Target, an Imm8 family immunity protein from Achromobacter (possibly one domain of it): MKVLALKYLGFGNESLNSFAPDHPKNFCLWLDLSIGFLDEDDGDFFQVGICTPTWLAHQVSIRQVVVPRNLLIVEEFCFDVIKKKIEEIIMQSARDSGAESMAALSRYFSWEFDI

Starting design, a 94-residue minibinder: GLTDEDKEAIIAVFRKLSKEVFIEKKAGDEKQKLFIKYAQEIYDLFENDLGLEVTPELKKEFDELMKQAKAADFKDYKASRALNKRLIKLFLGQ

Folding the sequences together gives this model.
């Protein structure tokens, strides 16, 4: 059984503490991920949006309908909680083949080659 | 469109680009040089090795993308990722 691993997690700046939003309960941040098999050096890029109910409520008030693709909704910014959830999703997405694993990950994260 | 084999060949070069330009830590000018190198390799792979038709529209868009890449600051992550996304669409969206 192949094991998926998080190879990279970033937001233009690789420092953990530089990701903190000005308003921890009202934000939307798009994170870049690299995910690949543990025994391989490479990984594919994915994107996931992290946002709060307050931010979403505002978006709905402006747009009336929001289609929430590739979003993780948290009450408040906490990097360790967000990273732990991302890692849980990655672990649960492992399949017997690379193609099946990328398809499973794509249920949650925007895959760079899904054009 | 592209066969699964053609897509696999093109994606393999994109994976090398992503690793060396976006995952590995490098100076901005070094990232820029690597991006331009791999973009040209993808173009050459597409036309020469895979024997796929380079339409005038594709060539025009590729030339414009390369001009923008040569002028871009690759320390600007958002801008450089946008160029990469355009390159992916240009060759894998055929």
């Amino acid at each position: 059984m192949k094991v998926l691993a998080l190879k990279y997690l970033g937001f233009g700046n690789e420092s953990l503490n530089s990701f903190a939003p000005d308003h921890p309960k009202n934000f939307c941040l798009w994170l870049d991920l690299s995910i690949g098999f543990l025994d391989e050096d490479d990984g594919d890029f994915f994107q996931v949006g992290i946002c709060t109910p307050t931010w979403l409520a505002h978006q709905v008030s402006i747009r009336q309908v929001v289609v929430p693709r590739n979003l993780l909704i948290v009450e408040e910014f906490c990097f360790d909680v967000i990273k732990k959830k991302i890692e849980e999703i990655i672990m649960q997405s492992a399949r017997d083949s690379g193609a099946e694993s990328m398809a499973a990950l794509s249920r949650y994260f925007s895959w760079e080659f899904d054009i | 469109g592209l066969t699964d084999e053609d897509k696999e060949a093109i994606i393999a070069v994109f994976r090398k680009l992503s690793k060396e330009v976006f995952i590995e830590k490098k100076a901005g000018d070094e990232k820029q040089k690597l991006f331009i190198k791999y973009a040209q390799e993808i173009y050459d792979l597409f036309e020469n090795d895979l024997g796929l038709e380079v339409t005038p529209e594709l060539k025009k868009e590729f030339d414009e993308l390369m001009k923008q890449a040569k002028a871009a600051d690759f320390k600007d992550y958002k801008a450089s990722r946008a160029l990469n996304k355009r390159l992916i669409k240009l060759f894998l969206g055929q």

The site combines strand residues of the target, including Asp32, Ser34, Asp44 and Phe45, with loop residues such as Gly12 and Phe113. The binder meets it with helices 1 and 4. Its Ile11, Phe14, Arg15, Ile88 and Leu92 surround target Phe113, while Ser18, Phe22, Ile23 and Arg81 lie against Phe45. Every structure and binding effect here is computed, not measured. Each mutant is compared with the parent, meaning the best design so far.

## Mutant 1: Ile23→Tyr, Arg81→Trp

Binder Ile23, in helix 1, rests on target Ser34 and Phe45, and Arg81 reaches Phe45 from helix 4. Predicted affinity decreases, and no reliable binding mode emerges. Two large rings may crowd Phe45, though either replacement could be responsible.

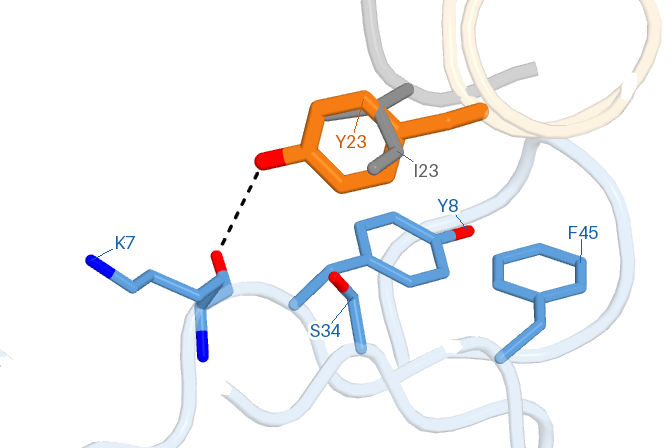
Ile23→Tyr near target Tyr8, Ser34 and Phe45, with the old side chain gray, the new one orange and target residues blue. Only one of the repeated predictions is pictured each time, with dashes for its possible hydrogen bonds; the text follows the consensus of the predictions, so the two can differ.

## Mutant 2: Arg81→Phe

Here only the arginine lying against target Phe45 changes. The mutant is a poorer predicted binder. Phe81 touches Phe45 and Gln47, but the binder shifts, and its Ser18 gains a hydrogen bond to target Glu112. The rigid ring may not fit the original arrangement.

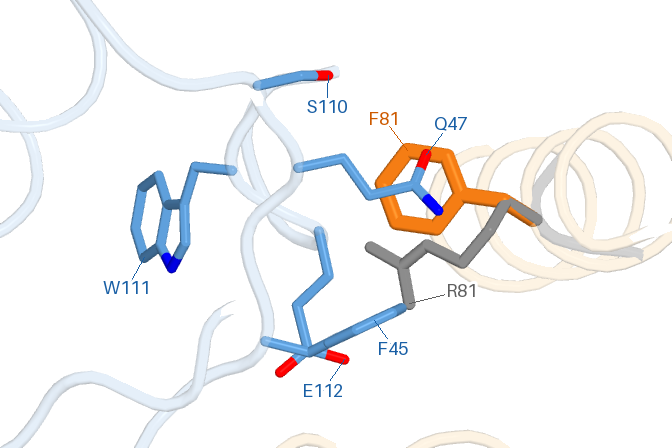
Arg81→Phe with target Phe45, Gln47 and Glu112, the old binder overlaid on the new pose.

## Mutant 3: Phe22→Thr, Arg81→His

Both original side chains contact target Phe45. Computed binding goes down. Thr22 still reaches Phe45, while His81 hydrogen-bonds to Gln47, and binder Ser18 and Lys31 gain hydrogen bonds to Glu112 and Asn13. However, binder Ile23 leaves Ser34 and Ile88 leaves Ile115. The new polar contacts apparently do not repay the lost packing.

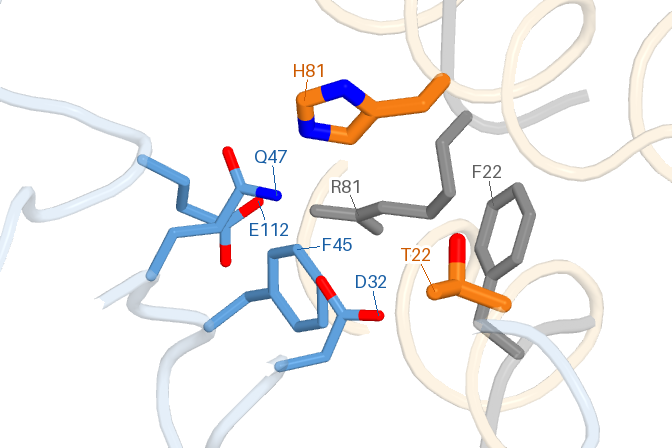
Arg81→His and Phe22→Thr with target Asp32, Phe45, Gln47 and Glu112.

## Mutant 4: Asp6→Gln, Ser18→Met

Both sit in helix 1, where Asp6 has no lasting target contact and Ser18 touches target Phe45. Predicted affinity increases, so this becomes the parent. Met18 spans Phe45 and Glu112, while Gln6 stays off the target. Binder Arg81 trades Phe45 for a salt bridge to Asp32, Ile11 gains Trp111, Tyr77 gains Phe11, and Ile23 loses Ser34. Methionine's long, flexible, nonpolar chain plausibly fills space that serine leaves open, although it is not tested alone.

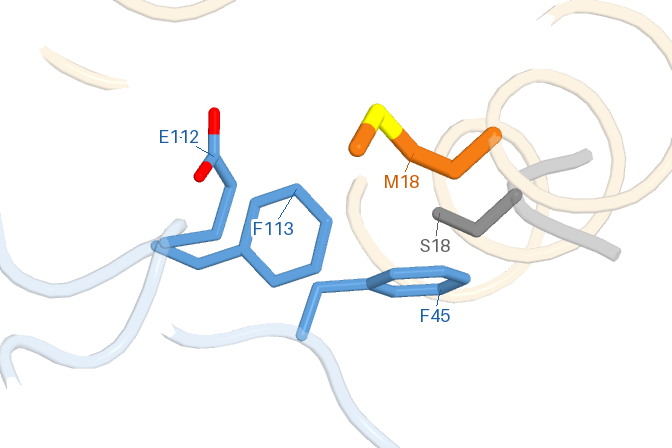
Ser18→Met with target Phe45, Glu112 and Phe113.

## Mutant 5: Lys19→Arg, Tyr77→Phe

Binder Lys19 forms a salt bridge with target Asp42. Tyr77, in helix 4, lies on Phe11, Gly12 and Asp32 and hydrogen-bonds to that aspartate. Computed binding drops sharply, leaving no dependable pose. Arginine preserves the charge at 19, whereas phenylalanine lacks the hydroxyl that can bond to Asp32, making Tyr77→Phe the stronger suspect.

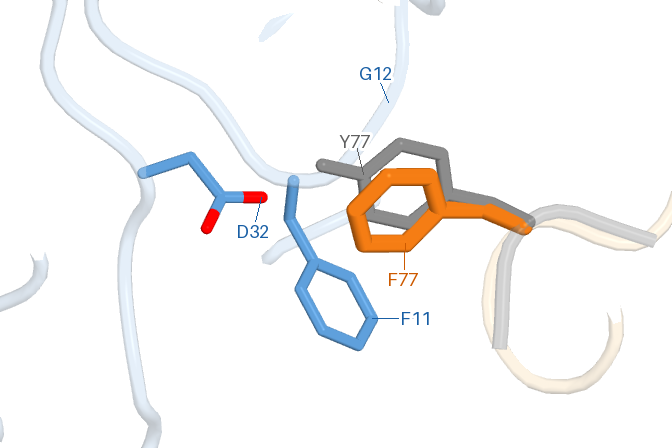
Tyr77→Phe overlaid on the parent's pose, with target Phe11, Gly12 and Asp32.

## Mutant 6: Arg15→Ile, Arg81→Trp

In this parent, Arg15 pairs with target Asp44 and touches Phe45, and Arg81 pairs with Asp32 and Glu112. The mutant scores far below the parent in predicted binding and cannot be placed with confidence. Removing two positive charges from an acidic site could explain this, as could tryptophan's bulk.

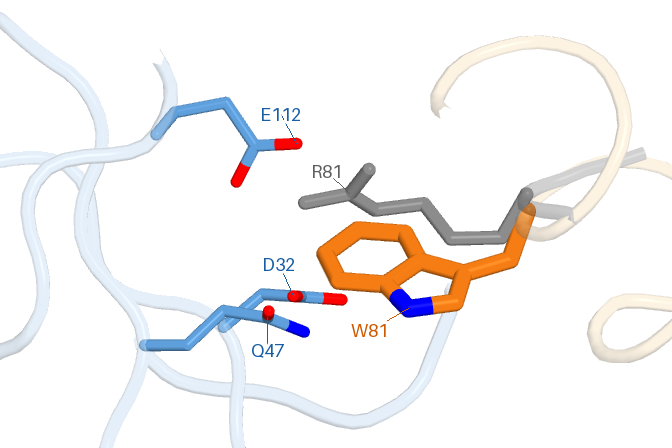
Arg81→Trp overlaid on the parent's pose, with target Asp32, Gln47 and Glu112.

## Mutant 7: Ile11→Lys, Lys19→Arg

Binder Ile11 contacts target Trp111 and Phe113, and Lys19 pairs with Asp42. Predicted affinity is essentially unchanged, and the parent stays. Lys11 keeps only Phe113, presumably through its hydrocarbon stem, and Arg19 preserves the salt bridge. The Met18–Glu112, Tyr77–Phe11 and Arg81–Asp32 contacts with the target disappear. Since Arg19 is tolerated here, Tyr77→Phe looks more clearly the problem in mutant 5.

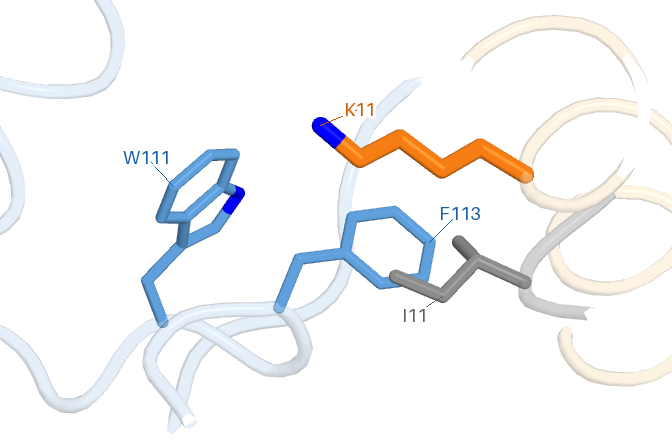
Ile11→Lys with target Trp111 and Phe113.

## Mutant 8: Lys25→Val, Arg81→Asn

Lys25 sits in a binder loop without steady target contact, while Arg81 bridges target Asp32 and Glu112. This is a much poorer predicted binder, with no trustworthy pose. Short, polar asparagine probably supplies neither salt bridges nor useful nonpolar packing, though valine could also disturb the loop.

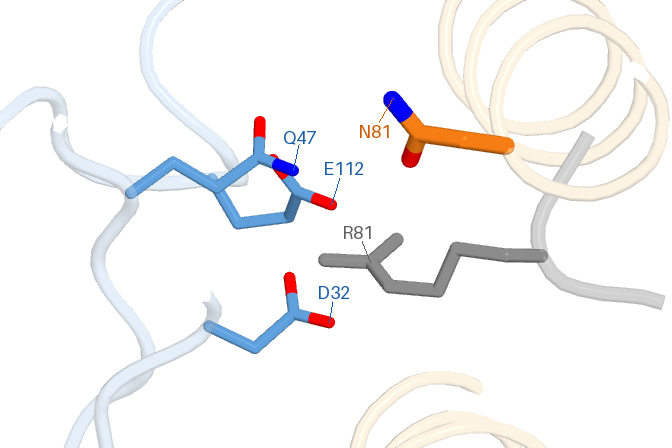
Arg81→Asn with target Asp32, Gln47 and Glu112.

## Mutant 9: Phe14→Trp, Arg81→Lys

Phe14, in helix 1, leans on target Phe113, and Arg81 holds its two salt bridges. Computed binding goes down steeply, and the binder's position becomes uncertain. Keeping a positive charge at 81 is not enough in this pair. Tryptophan may overfill the space beside Phe113, or lysine may not reproduce arginine's geometry.

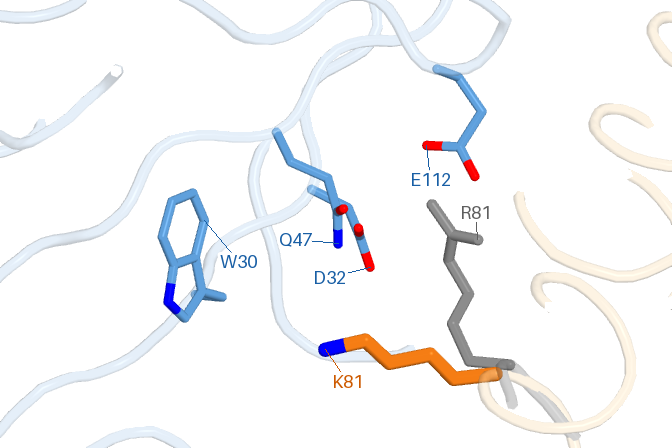
Arg81→Lys overlaid on the parent's pose, with target Trp30, Asp32, Gln47 and Glu112.

## Mutant 10: Arg81→His, Ile88→Arg

Along helix 4, Arg81 pairs with target Asp32 and Glu112, and Ile88 packs against Glu112, Phe113 and Ile115. Predicted affinity decreases greatly, and no convincing complex forms. Arg88 probably brings charge into a largely nonpolar contact, but His81 also appears in the weaker mutant 3 and may share the blame.

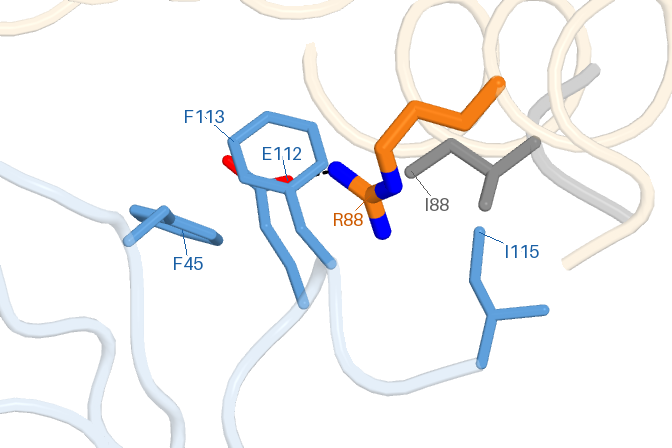
Ile88→Arg with target Phe45, Glu112, Phe113 and Ile115.

## Mutant 11: Ile11→Lys, Glu57→Ala

Binder Ile11 rests on target Trp111 and Phe113, while Glu57, in helix 3, has no stable target contact. The mutant scores above the parent in predicted binding, and both replacements carry forward. Lys11 again touches only Phe113, and Ala57 stays off the target. Binder Lys85 gains Glu112, Lys19 loses its Asp42 salt bridge, and Tyr77 loses Phe11. These contacts do not explain the gain well. Both replacements make the binder more positive, which may suit an acidic target.

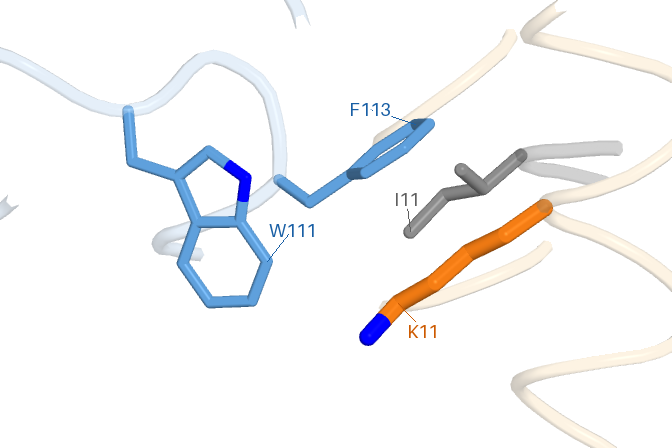
Ile11→Lys with target Trp111 and Phe113.

## Mutant 12: Arg15→Ser, Lys19→Asn

Binder Arg15 now touches target Asp42 and Phe113 and pairs with Asp44, whereas Lys19 only grazes Asp41, Asp42 and Phe45. Computed binding falls a long way, with no credible pose. Both charges facing this acidic stretch are gone. Arg15 is probably the greater loss, given its closer contacts and the similar result in mutant 6.

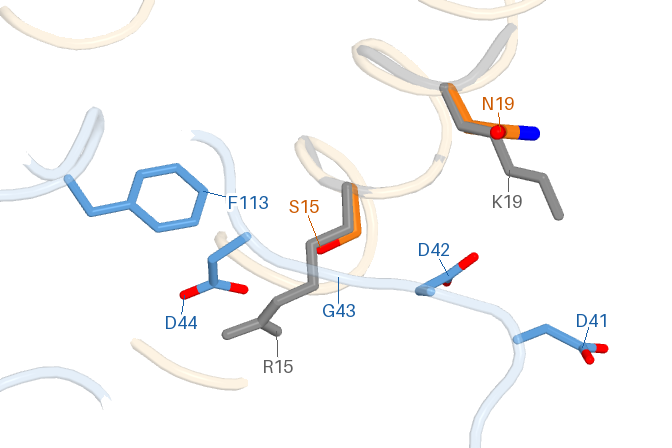
Arg15→Ser and Lys19→Asn overlaid on the parent's pose, with target Asp41, Asp42, Asp44 and Phe113.

## Mutant 13: Arg81→Pro, Leu92→Phe

Binder Arg81 bridges target Asp32 and Glu112, and Leu92, further along helix 4, touches Phe113. The result is a far poorer predicted binder. Phe92 reaches both Phe113 and Ile115, but Pro81 makes no steady contact. The Met18–Phe113, Tyr77–Asp32 and Lys85–Glu112 packing across the interface is also lost. Proline cannot donate a backbone hydrogen bond and may distort the helix.

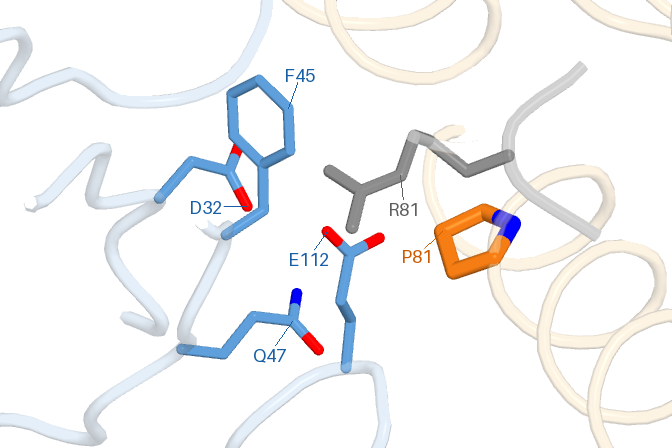
Arg81→Pro with target Asp32, Phe45, Gln47 and Glu112.

## Mutant 14: Lys67→Ala

Binder Lys67 lies in helix 3 and has no persistent contact with the target. Predicted affinity stays about level, and the replacement is not kept. Ala67 makes no contact either. Losing this positive charge matters little, which cautions against explaining mutant 11 by net charge alone.

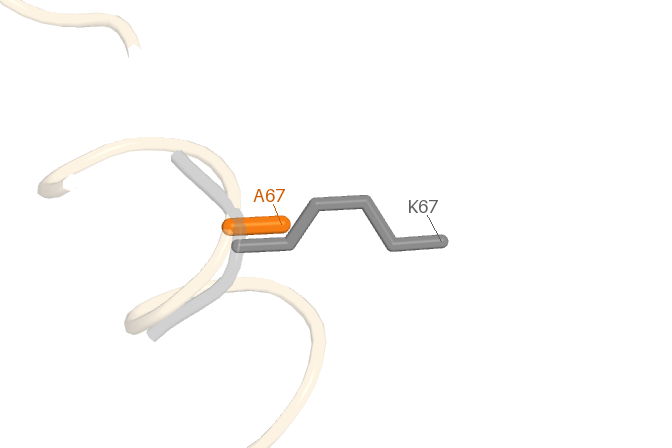
Lys67→Ala, with no target residue close enough to draw.

## Mutant 15: Arg81→Leu

The parent's Arg81 still forms salt bridges with target Asp32 and Glu112. Computed binding goes up, making this the new parent. Leu81 packs against Phe45, while binder Met18 loses Phe113, Ile23 loses Phe45 and Lys85 loses Glu112. This single replacement shows that the two salt bridges are dispensable in the model. Leucine probably offers a good combination of moderate size, nonpolar surface and helix preference. The rings, polar residues and proline tried here each lack some of that, although they sit in earlier parents and mostly accompany other replacements.

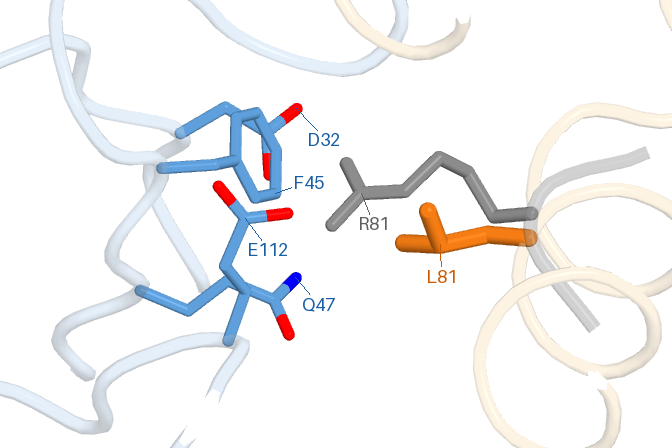
Arg81→Leu with target Asp32, Phe45, Gln47 and Glu112.

## Mutant 16: Lys85→Phe

Binder Lys85, one helical turn beyond Leu81, hydrogen-bonds to target Gln47. Predicted affinity increases, and the replacement is kept. Phe85 gives up that bond and lies against Phe45 and Glu112. Its ring likely extends the nonpolar patch formed by Met18 and Leu81, burying surface worth more than the hydrogen bond.

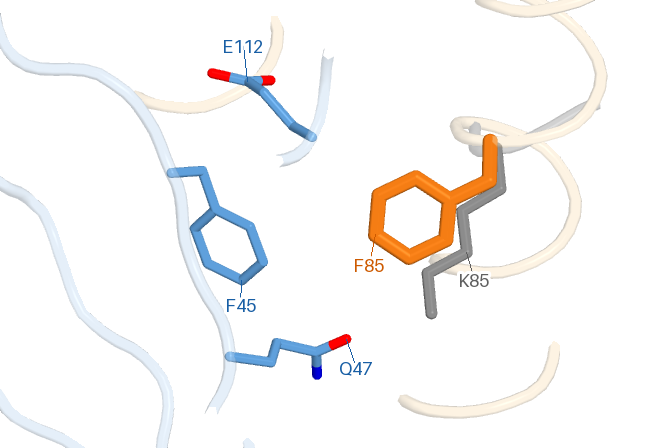
Lys85→Phe with target Phe45, Gln47 and Glu112.

## What the target wants

The best design is mutant 16: GLTDEQKEAIKAVFRKLMKEVFIEKKAGDEKQKLFIKYAQEIYDLFENDLGLEVTPALKKEFDELMKQAKAADFKDYKASLALNFRLIKLFLGQ

It carries Asp6→Gln, Ile11→Lys, Ser18→Met, Glu57→Ala, Arg81→Leu and Lys85→Phe. It is a far better predicted binder than the starting design, with a confidently modelled interface.

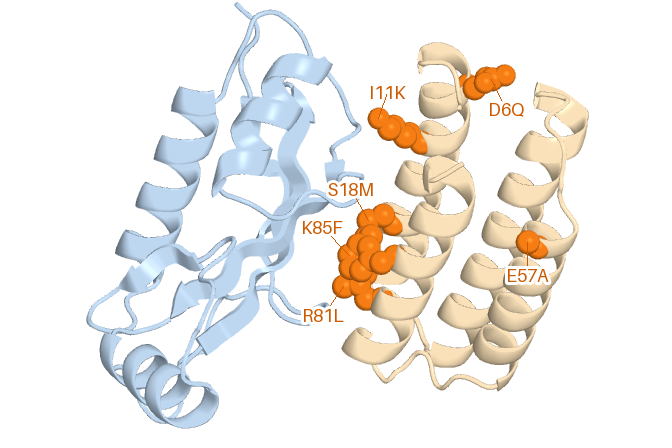
The final complex, with the target pale blue, the binder pale orange and side chains that differ from the start as orange spheres.

The predictions favor nonpolar cover for two target phenylalanines. Around Phe45, that means flexible Met18, medium-sized aliphatic Leu81 and aromatic Phe85, with the last two supported by single replacements. Around Phe113, they favor keeping Phe14, Ile88 and Leu92, while position 11 accepts lysine. Binder Ile23 adds a contact with target Tyr8.

Two polar anchors also appear worth keeping: binder Arg15 pairing with Asp44, and Tyr77 hydrogen-bonding to Asp32 while resting on Gly12 and Asn13. The evidence for both comes from double replacements.

The predictions argue against rings, asparagine or proline at 81 and, less firmly, against tryptophan at 14 or arginine at 88. A nearby acidic residue does not always call for a positive partner, since beside Phe45 well-fitted nonpolar packing is computed to serve better.